The binder covers a patch of β-strands and neighboring loops on a SecDF P1 head subdomain domain-containing protein from Barnesiella. The surface mixes small hydrophobic spots with polar side chains and exposed backbone.

Target sequence: MMNRFICIPLCLFLLSVCNPKKNERPNGWYYITDRVEDSISLEPIVTINDFEEIKLDSAENLKGKFIYQITGHVAADCVEKWADATEHSIGKRIGFVFQDEVICTPCINCRIETGSFAISAQDTDIKSIYWQIVRKIHSR

The starting minibinder has 69 residues, with a helix and four strands: MKTYKEKGEEQLKEAKKIAKELGIKPIKSEFGAEFYPLEYEKGNEYRYQNIAVLDNGVVALEFEIKKLE

Computed backbone of the complex, before any changes:
């Protein structure tokens, strides 16, 4: 007797239709708790939606290579959170994550009181990341 | 034992020394950040360090030492 209620396969298909973007965490700054392993915190400190303003800086080094850096600061309502997070990270690293990649992991030596940050990576196309952030901020 | 602030100040002092020796000018951001992106070879090592002054604090943005082949 095949009273298997054919709807069982439909329930399985409904589960497979739920496809959250699990591999894409919010772009932003994260705590790093262990440099040996994948130790990026589950929750961000701030996201790019918390950025008030960013700029792309560049300079030419002695070999004629351009070095790019993103500088900016967080929105006023995030400044104290940023200061607290950097204070708790003194002697440690924090990480900027973009499109599920760790872009840079600066060592923090001080509490940062004004919400300032910098993003720099030697082997990463920082210029491309800058324009992608600008685009994402404009589309929110 | 040195504090992290003292370690940062030593990092900055060394970065300034190396920048002067190499003839590298620091990068000054529109937001007042100052960067010392020092890239050089020493012996059989490639060295990169990028020291930033953010507000009145010193952070190490990047640090890498690799053996050359």
């Amino acid at each position: 007797m095949m009273n298997r209620f054919i709807c069982i396969p439909l329930c399985l298909f409904l589960l497979s239709v739920c496809n959250p973007k699990k591999n894409e965490r919010p772009n932003g700054w994260y705590y790093i708790t262990d440099r040996v392993e994948d130790s990026i915190s589950l929750e961000p400190i701030v996201t790019i939606n918390d950025f008030e303003e960013i700029k792309l800086d560049s300079a030419e080094n002695l070999k004629g290579k351009f070095i790019y850096q993103i500088t900016g600061h967080v929105a006023a309502d995030c400044v104290e959170k940023w200061a607290d997070a950097t204070e708790h990270s003194i002697g440690k690293r924090i990480g900027f994550v973009f499109q599920d990649e760790v872009i840079c992991t600066p060592c923090i030596n001080c509490r940062i009181e004004t919400g300032s940050f910098a993003i720099s990576a030697q082997d990463t196309d920082i210029k491309s990341i800058y324009w992608q952030i600008v685009r994402k901020i404009h589309s929110r | 034992m040195k504090t992290y602030k003292e370690k940062g100040e030593e990092q900055l002092k060394e970065a300034k020394k190396i920048a002067k020796e190499l003839g590298i000018k620091p990068i000054k951001s529109e937001f007042g950040a100052e960067f010392y992106p020092l890239e050089y070879e020493k012996g059989n090592e490639y060295r990169y360090q990028n020291i930033a002054v953010l507000d009145n604090g010193v952070v190490a943005l990047e640090f890498e030492i690799k053996k050359l082949e």

Every structure and outcome here comes from prediction, with no measured affinities behind it. Each mutant is compared with the parent sequence, meaning the best design so far, and its mutations are carried forward only where I say so.

With Y4T+A60F, the binder is expected to bind the target far less avidly. In the parent sequence, binder Tyr4 rests on target Ile90, Gly91 and Asn109, while binder Ala60 pairs its backbone with target Cys107. The mutant cannot be placed reliably. Threonine may be too short to reach those loops, or phenylalanine may crowd the backbone pairing.

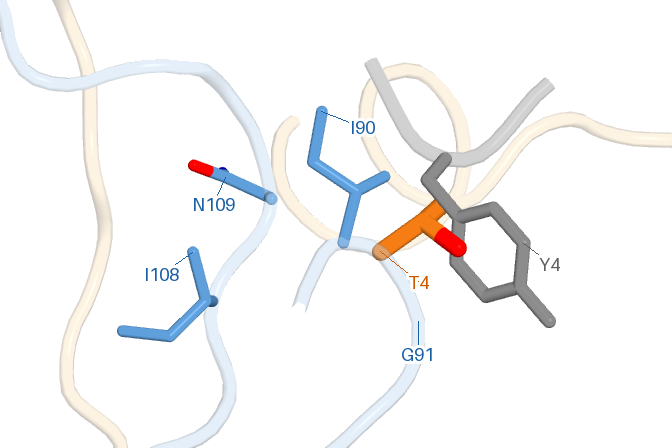
Y4T beside target Ile90, Gly91 and Asn109, with the old side chain gray, the new one orange and target residues blue. Throughout, dashed lines are the polar contacts of just the one model drawn; the text goes by what most predictions agree on, which may be fewer bonds.

As far as predicted binding goes, F35Q+D55S is strongly detrimental. Binder Phe35, on the second strand, lies across target Gln69, Thr71 and Ala118, and the binder's loop residue Asp55 meets target Thr114. No dependable complex emerges after the change, so the contacts cannot say which mutation is responsible.

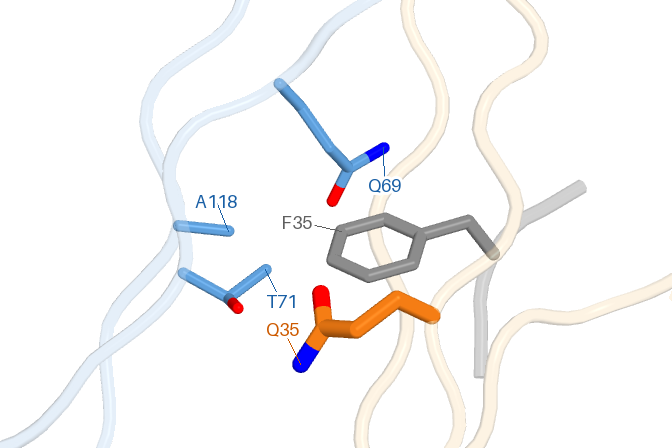
F35Q with target Gln69, Thr71 and Ala118.

With E30D+F31K in place, the modelled binder holds the target about as well as before. Its Glu30 salt bridge to target Lys55 disappears. Binder Phe31 covered target Glu53 through Lys55 and Thr71 through His73, whereas lysine only grazes His73. Binder Glu39 also loses its hydrogen bond to target Asn61. The contacts don't explain why these losses cost so little.

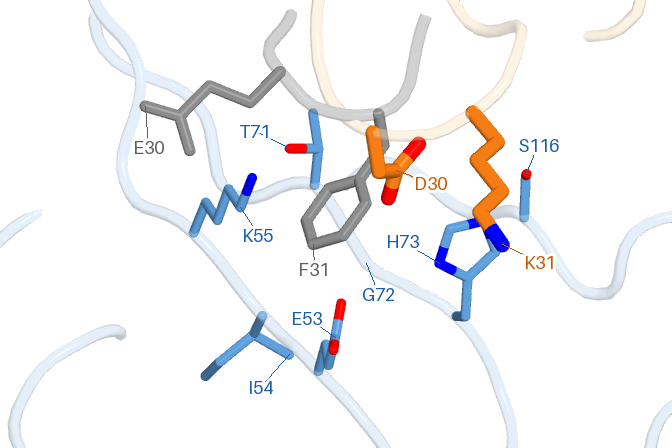
F31K and E30D with target Glu53, Lys55, Thr71 and His73.

The predicted outcome of F35M+Y48K+E62R is a much less stable complex, with no trustworthy docking arrangement. In the parent sequence, binder Tyr48 leans on target Gln122, and binder Glu62 hydrogen-bonds to the backbone of target Ala121 and Gln122. Arginine cannot accept hydrogen bonds as a carboxylate does, which may matter, though the binder also gives up its aromatic rings at 35 and 48.

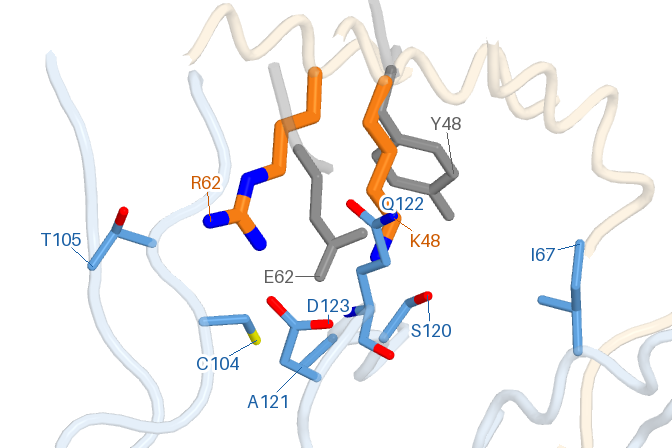
E62R and Y48K, laid onto the parent's pose, near target Ser120, Ala121, Gln122 and Asp123.

With E30D+F35Y+Y48K, the prediction is that the binder binds less avidly. Its Asp30 keeps the salt bridge to target Lys55, and its Tyr35 covers the same residues as phenylalanine. Binder position 48 trades packing against target Gln122 for a salt bridge to Asp123, and binder Glu39 lets go of target Asn61. Perhaps the new charge pair cannot repay the lost ring packing.

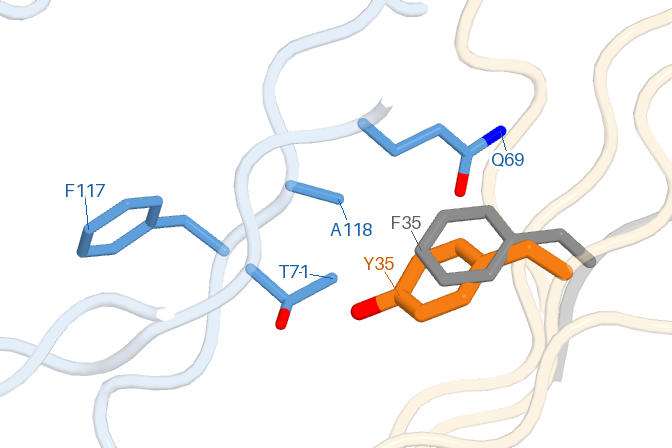
F35Y with target Gln69, Thr71, Phe117 and Ala118.

For computed binding, F35S+P37I is beneficial, and this mutant becomes the parent sequence. Binder Ser35 replaces aromatic packing with a hydrogen bond to target Gln69, while binder Ile37 keeps proline's contact with target Ile67. Binder Leu54 and Glu62 gain packing against target Ile112 and Gln122, respectively. A small hydroxyl may suit this polar spot, and removing proline may regularize the second strand, but the effects cannot be separated.

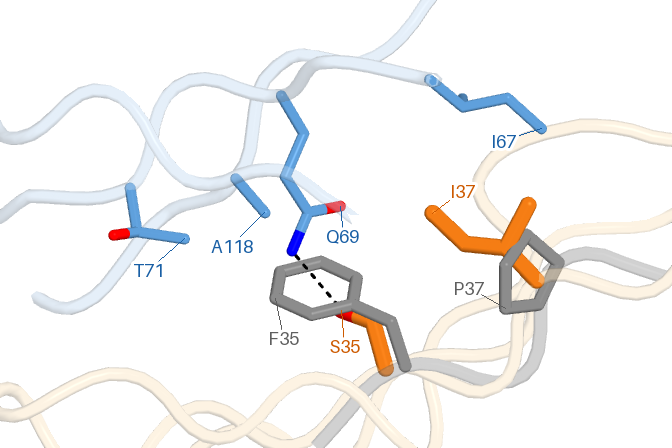
F35S and P37I with target Ile67, Gln69, Thr71 and Ala118.

Once I27H+D55R+A60L is in place, the binder is predicted to bind far worse, and its position becomes uncertain. In the parent sequence, binder Ile27 lies against target Asp57, Ser58 and Ala59, and binder Asp55 hydrogen-bonds to the backbone of target Glu113. Altered packing at 27, charge reversal at 55 or extra bulk beside target Cys107 could each contribute.

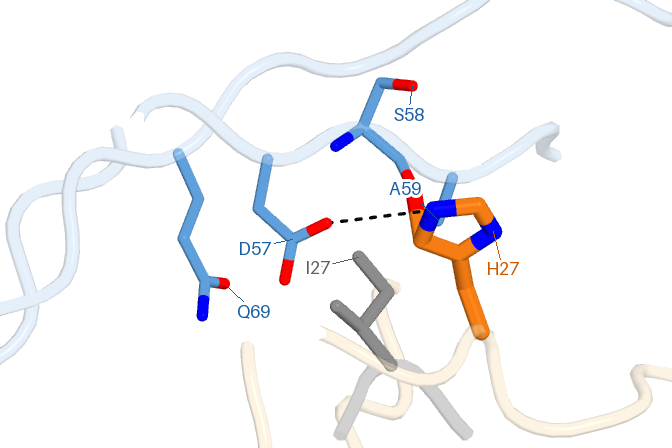
I27H with target Asp57, Ser58, Ala59 and Gln69.

S35I+E62D destabilizes the modelled complex. Binder Ile35 still touches target Gln69 but has no hydroxyl to bond with it. Binder Glu62, on the fourth strand, engaged target Ser120 through Gln122 with packing and hydrogen bonds, while aspartate hardly reaches Gln122. Since the charge is unchanged, side-chain length may be what matters there.

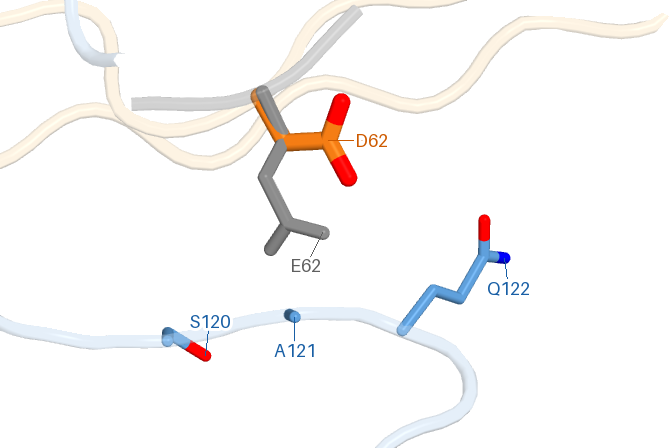
E62D with target Ser120, Ala121 and Gln122.

With Y46R+Y48T+E62L, expect far less avid binding. All the replaced binder residues converge on target Gln122: Tyr46 hydrogen-bonds to it, Tyr48 sits against it and Glu62 bonds to its backbone. The mutant has no convincing placement, plausibly because the whole grip on this loop is altered at once.

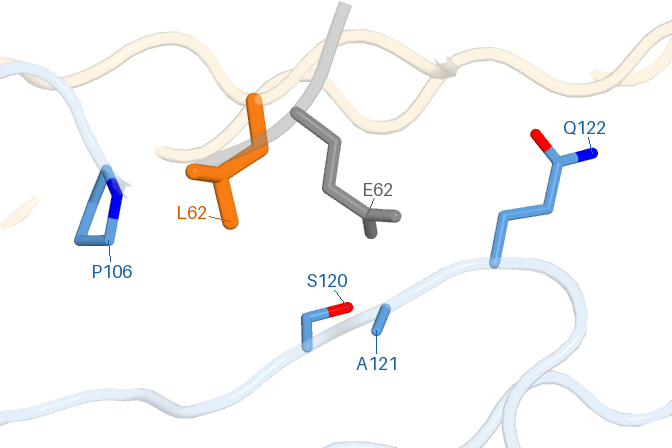
E62L, laid onto the parent's pose, near target Pro106, Ser120, Ala121 and Gln122.

In terms of predicted binding, F31Q+G57L+E62Q is highly detrimental. The binder gives up the broad ring contact of Phe31 and the charge of Glu62, and gains a side chain where its Gly57 just brushed target Cys110. Without a reliable model of the complex, the cause stays open.

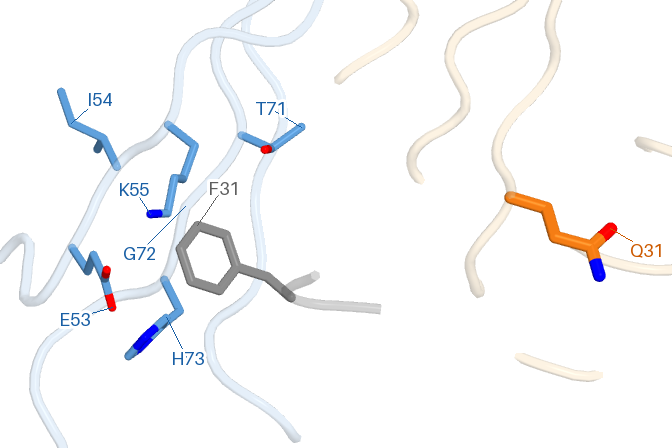
F31Q, laid onto the parent's pose, near target Glu53, Lys55, Thr71 and His73.

Carrying L22A+F31Y+V59E, the binder is computed to bind much worse, with no settled position on the target. Its helix residue Leu22 had rested on target Leu62, and its Val59 sat loosely by target Pro106, Cys107, Ile108 and Ile112. A charge in that nonpolar neighborhood is a reasonable suspect, although the shortened helix side chain and the added hydroxyl at 31 could also hurt.

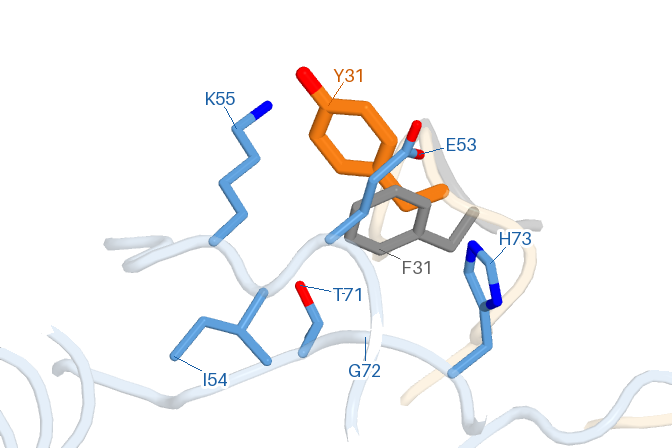
F31Y with target Glu53, Lys55, Thr71 and His73.

The computed effect of K5F+I24V is a less stable complex. Binder position 5 only skims target Asn109 with either side chain, while the shorter binder Val24 nearly loses target Leu62. Farther away, binder Leu54 leaves target Ile112, and binder Glu62 loses target Ala121 and its bond to the Gln122 backbone. That suggests a small shift in how the binder sits.

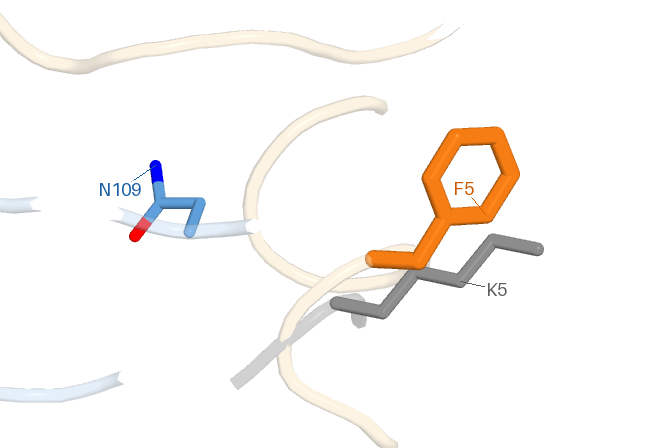
K5F with target Asn109.

With S35A+D55Q+E62D, the binder may well bind less avidly, going by the prediction. Binder Ala35 cannot hydrogen-bond to target Gln69. Binder Gln55 stays against target Thr114 but drops the bond to the Glu113 backbone, and binder Asp62 again makes only glancing contact with target Gln122. Each mutation removes hydrogen bonding, so the cost may be shared.

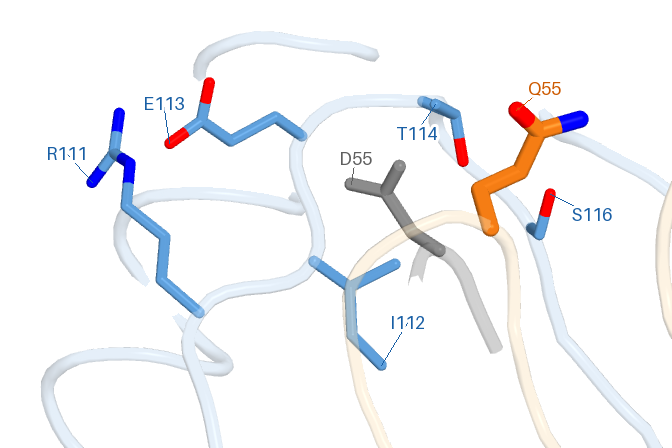
D55Q with target Ile112, Glu113 and Thr114.

As far as modelled binding goes, Y4F+S35I+Y48F is very detrimental. Binder Phe4 still covers target Ile90 and Gly91, binder Phe48 still meets target Gln122, and binder Ile37 gains contact with target Gln69. The visible loss is binder Ser35's hydrogen bond to Gln69, which gives way to packing. The contacts don't account for so large a drop.

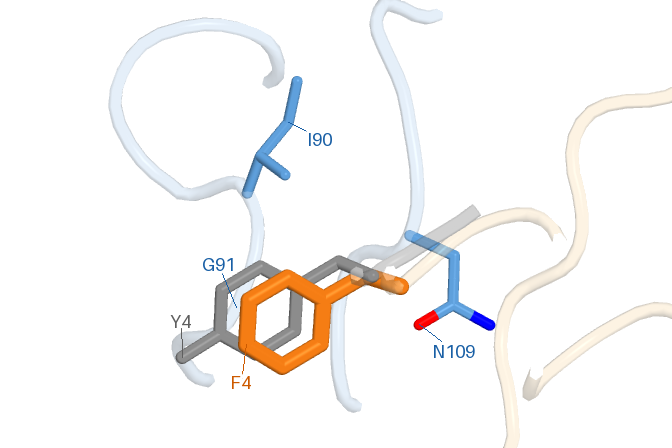
Y4F with target Ile90, Gly91 and Asn109.

With E39W+E64N in place, predicted binding is far worse. In the parent sequence, binder Glu39 hydrogen-bonds to target Asn61, and binder Glu64 lies at the fringe of target Gln122. The mutant cannot be docked with confidence. The Asn61 bond was lost earlier without a net penalty, so tryptophan's bulk or the change at 64 may matter more.

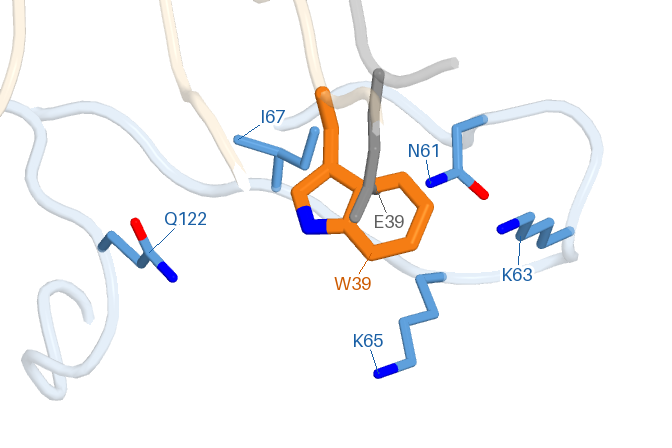
E39W with target Asn61, Lys63, Lys65 and Ile67.

I27G+L61F is predicted to destabilize the complex greatly, leaving its geometry unresolved. Glycine removes the binder side chain that covered target Asp57 through Ala59 and may loosen the first strand. Binder Leu61 fits against target Pro106 and Ala118, where a rigid ring might be too large.

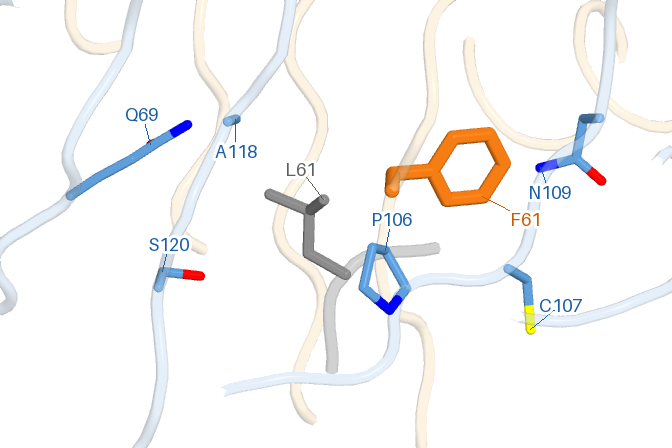
L61F with target Pro106, Cys107 and Ala118.

With D55F+L61M, the binder is expected to hold the target less tightly. Its Phe55 touches target Thr114 but lacks aspartate's bond to the Glu113 backbone. Its Met61 pairs backbone with target Cys107 in place of leucine's packing against Pro106 and Ala118. Next door, binder Glu62 loses its hold on target Ala121 and Gln122, which may be part of the cost.

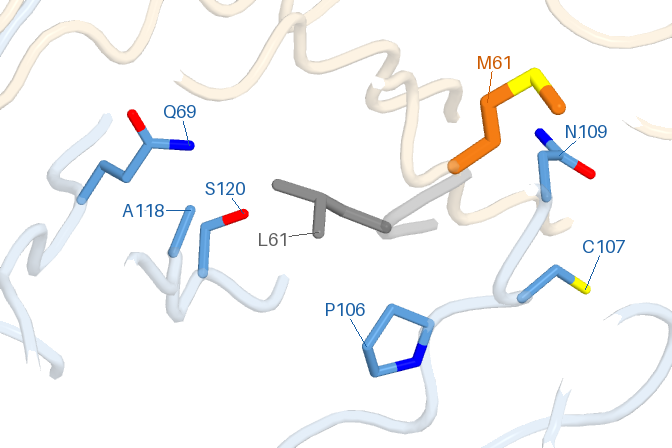
L61M with target Pro106, Cys107, Ala118 and Ser120.

For predicted binding, F31N+E39V is severely detrimental, and no credible bound arrangement emerges. The binder loses the ring that spanned the target strands around Lys55 and His73, plus the carboxylate that bonded to target Asn61. Both contacts also faded in the neutral E30D+F31K mutant, so their loss alone doesn't explain this result.

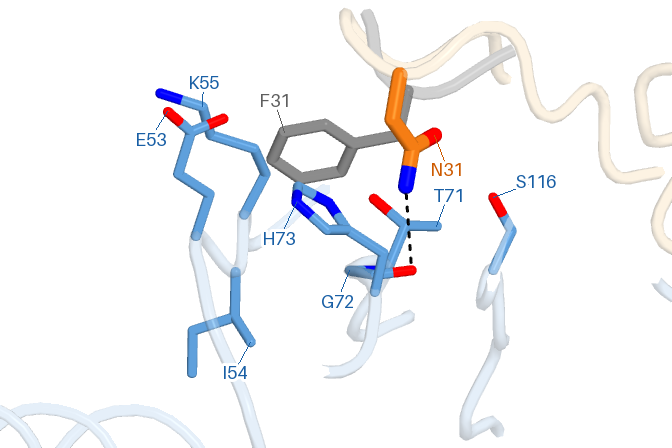
F31N with target Glu53, Lys55, Thr71 and His73.

With E30D+A33I+G57K in place, the binder is predicted to bind far better, and these mutations are kept. Binder Ala33 scarcely reached target Thr71, whereas isoleucine settles against target Ser116, Phe117 and Ala118. Binder Asp30 preserves the salt bridge to target Lys55, and binder Lys57 only brushes target Cys110, as glycine did.

Elsewhere, binder Tyr4 and Phe31 gain backbone hydrogen bonds to target Asn109 and Ser116, respectively, and binder Ile37 reaches target Gln69. Binder Ile24 leaves target Leu62, and binder Ser29 and Glu39 lose their bonds to target Thr71 and Asn61. A β-branched, strand-friendly side chain filling space at 33 is the most tempting explanation, but no mutant isolates it.

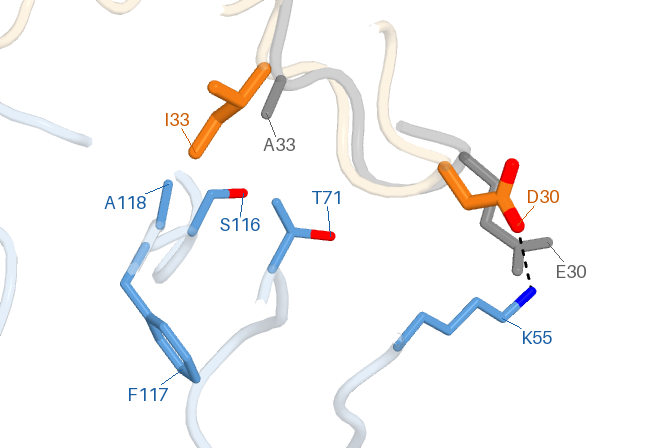
E30D and A33I with target Lys55, Thr71, Ser116, Phe117 and Ala118.

The best design overall is the start plus E30D+A33I+F35S+P37I+G57K, with a confidently modelled interface and far better predicted binding: MKTYKEKGEEQLKEAKKIAKELGIKPIKSDFGIESYILEYEKGNEYRYQNIAVLDNKVVALEFEIKKLE

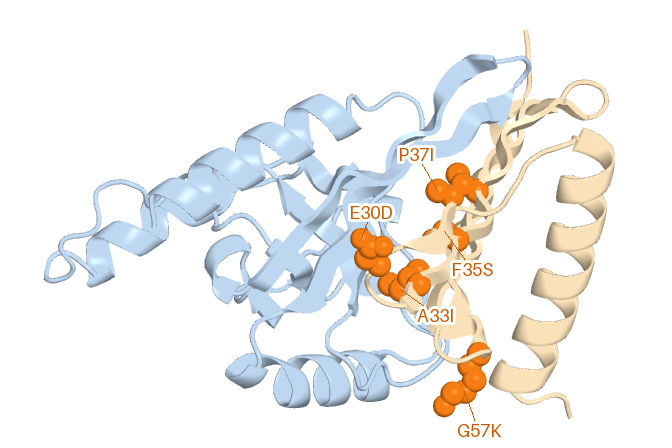
The whole final complex, with the target pale blue, the binder pale orange and side chains that differ from the start as orange spheres.

Across the target's strands, the predictions favor a binder sheet that combines hydrophobic packing with well-placed polar groups. That means binder Ile33 against target Ser116 through Ala118, a small hydrogen-bonding Ser35 facing target Gln69, and Ile37 over target Ile67. In the adjoining binder loop, an acid at 30 pairs with target Lys55 and Phe31 covers a broad patch, although one mutant gave up both at no net cost.

Along the target's loops, the favored design rests binder Tyr4 on target Ile90 and Gly91, and binder Tyr46 and Tyr48 on target Gln122. Binder Val58, Val59 and Leu61 make backbone hydrogen bonds along target Cys107 to Cys110. A full-length glutamate appears preferable at binder position 62, though its partners can change. In the final model it meets target Cys104 through Pro106, while binder Glu64 bonds to target Gln122 and binder Lys66 pairs with target Asp123.

The predictions disfavor shortening or neutralizing binder Glu62, replacing Ile27 or Asp55, removing the hydroxyl from Ser35, changing the interface tyrosines, and putting charge at 59 or bulk at 60 and 61. All of those mutations came in combinations, so treat them as patterns to avoid whose individual costs remain unknown.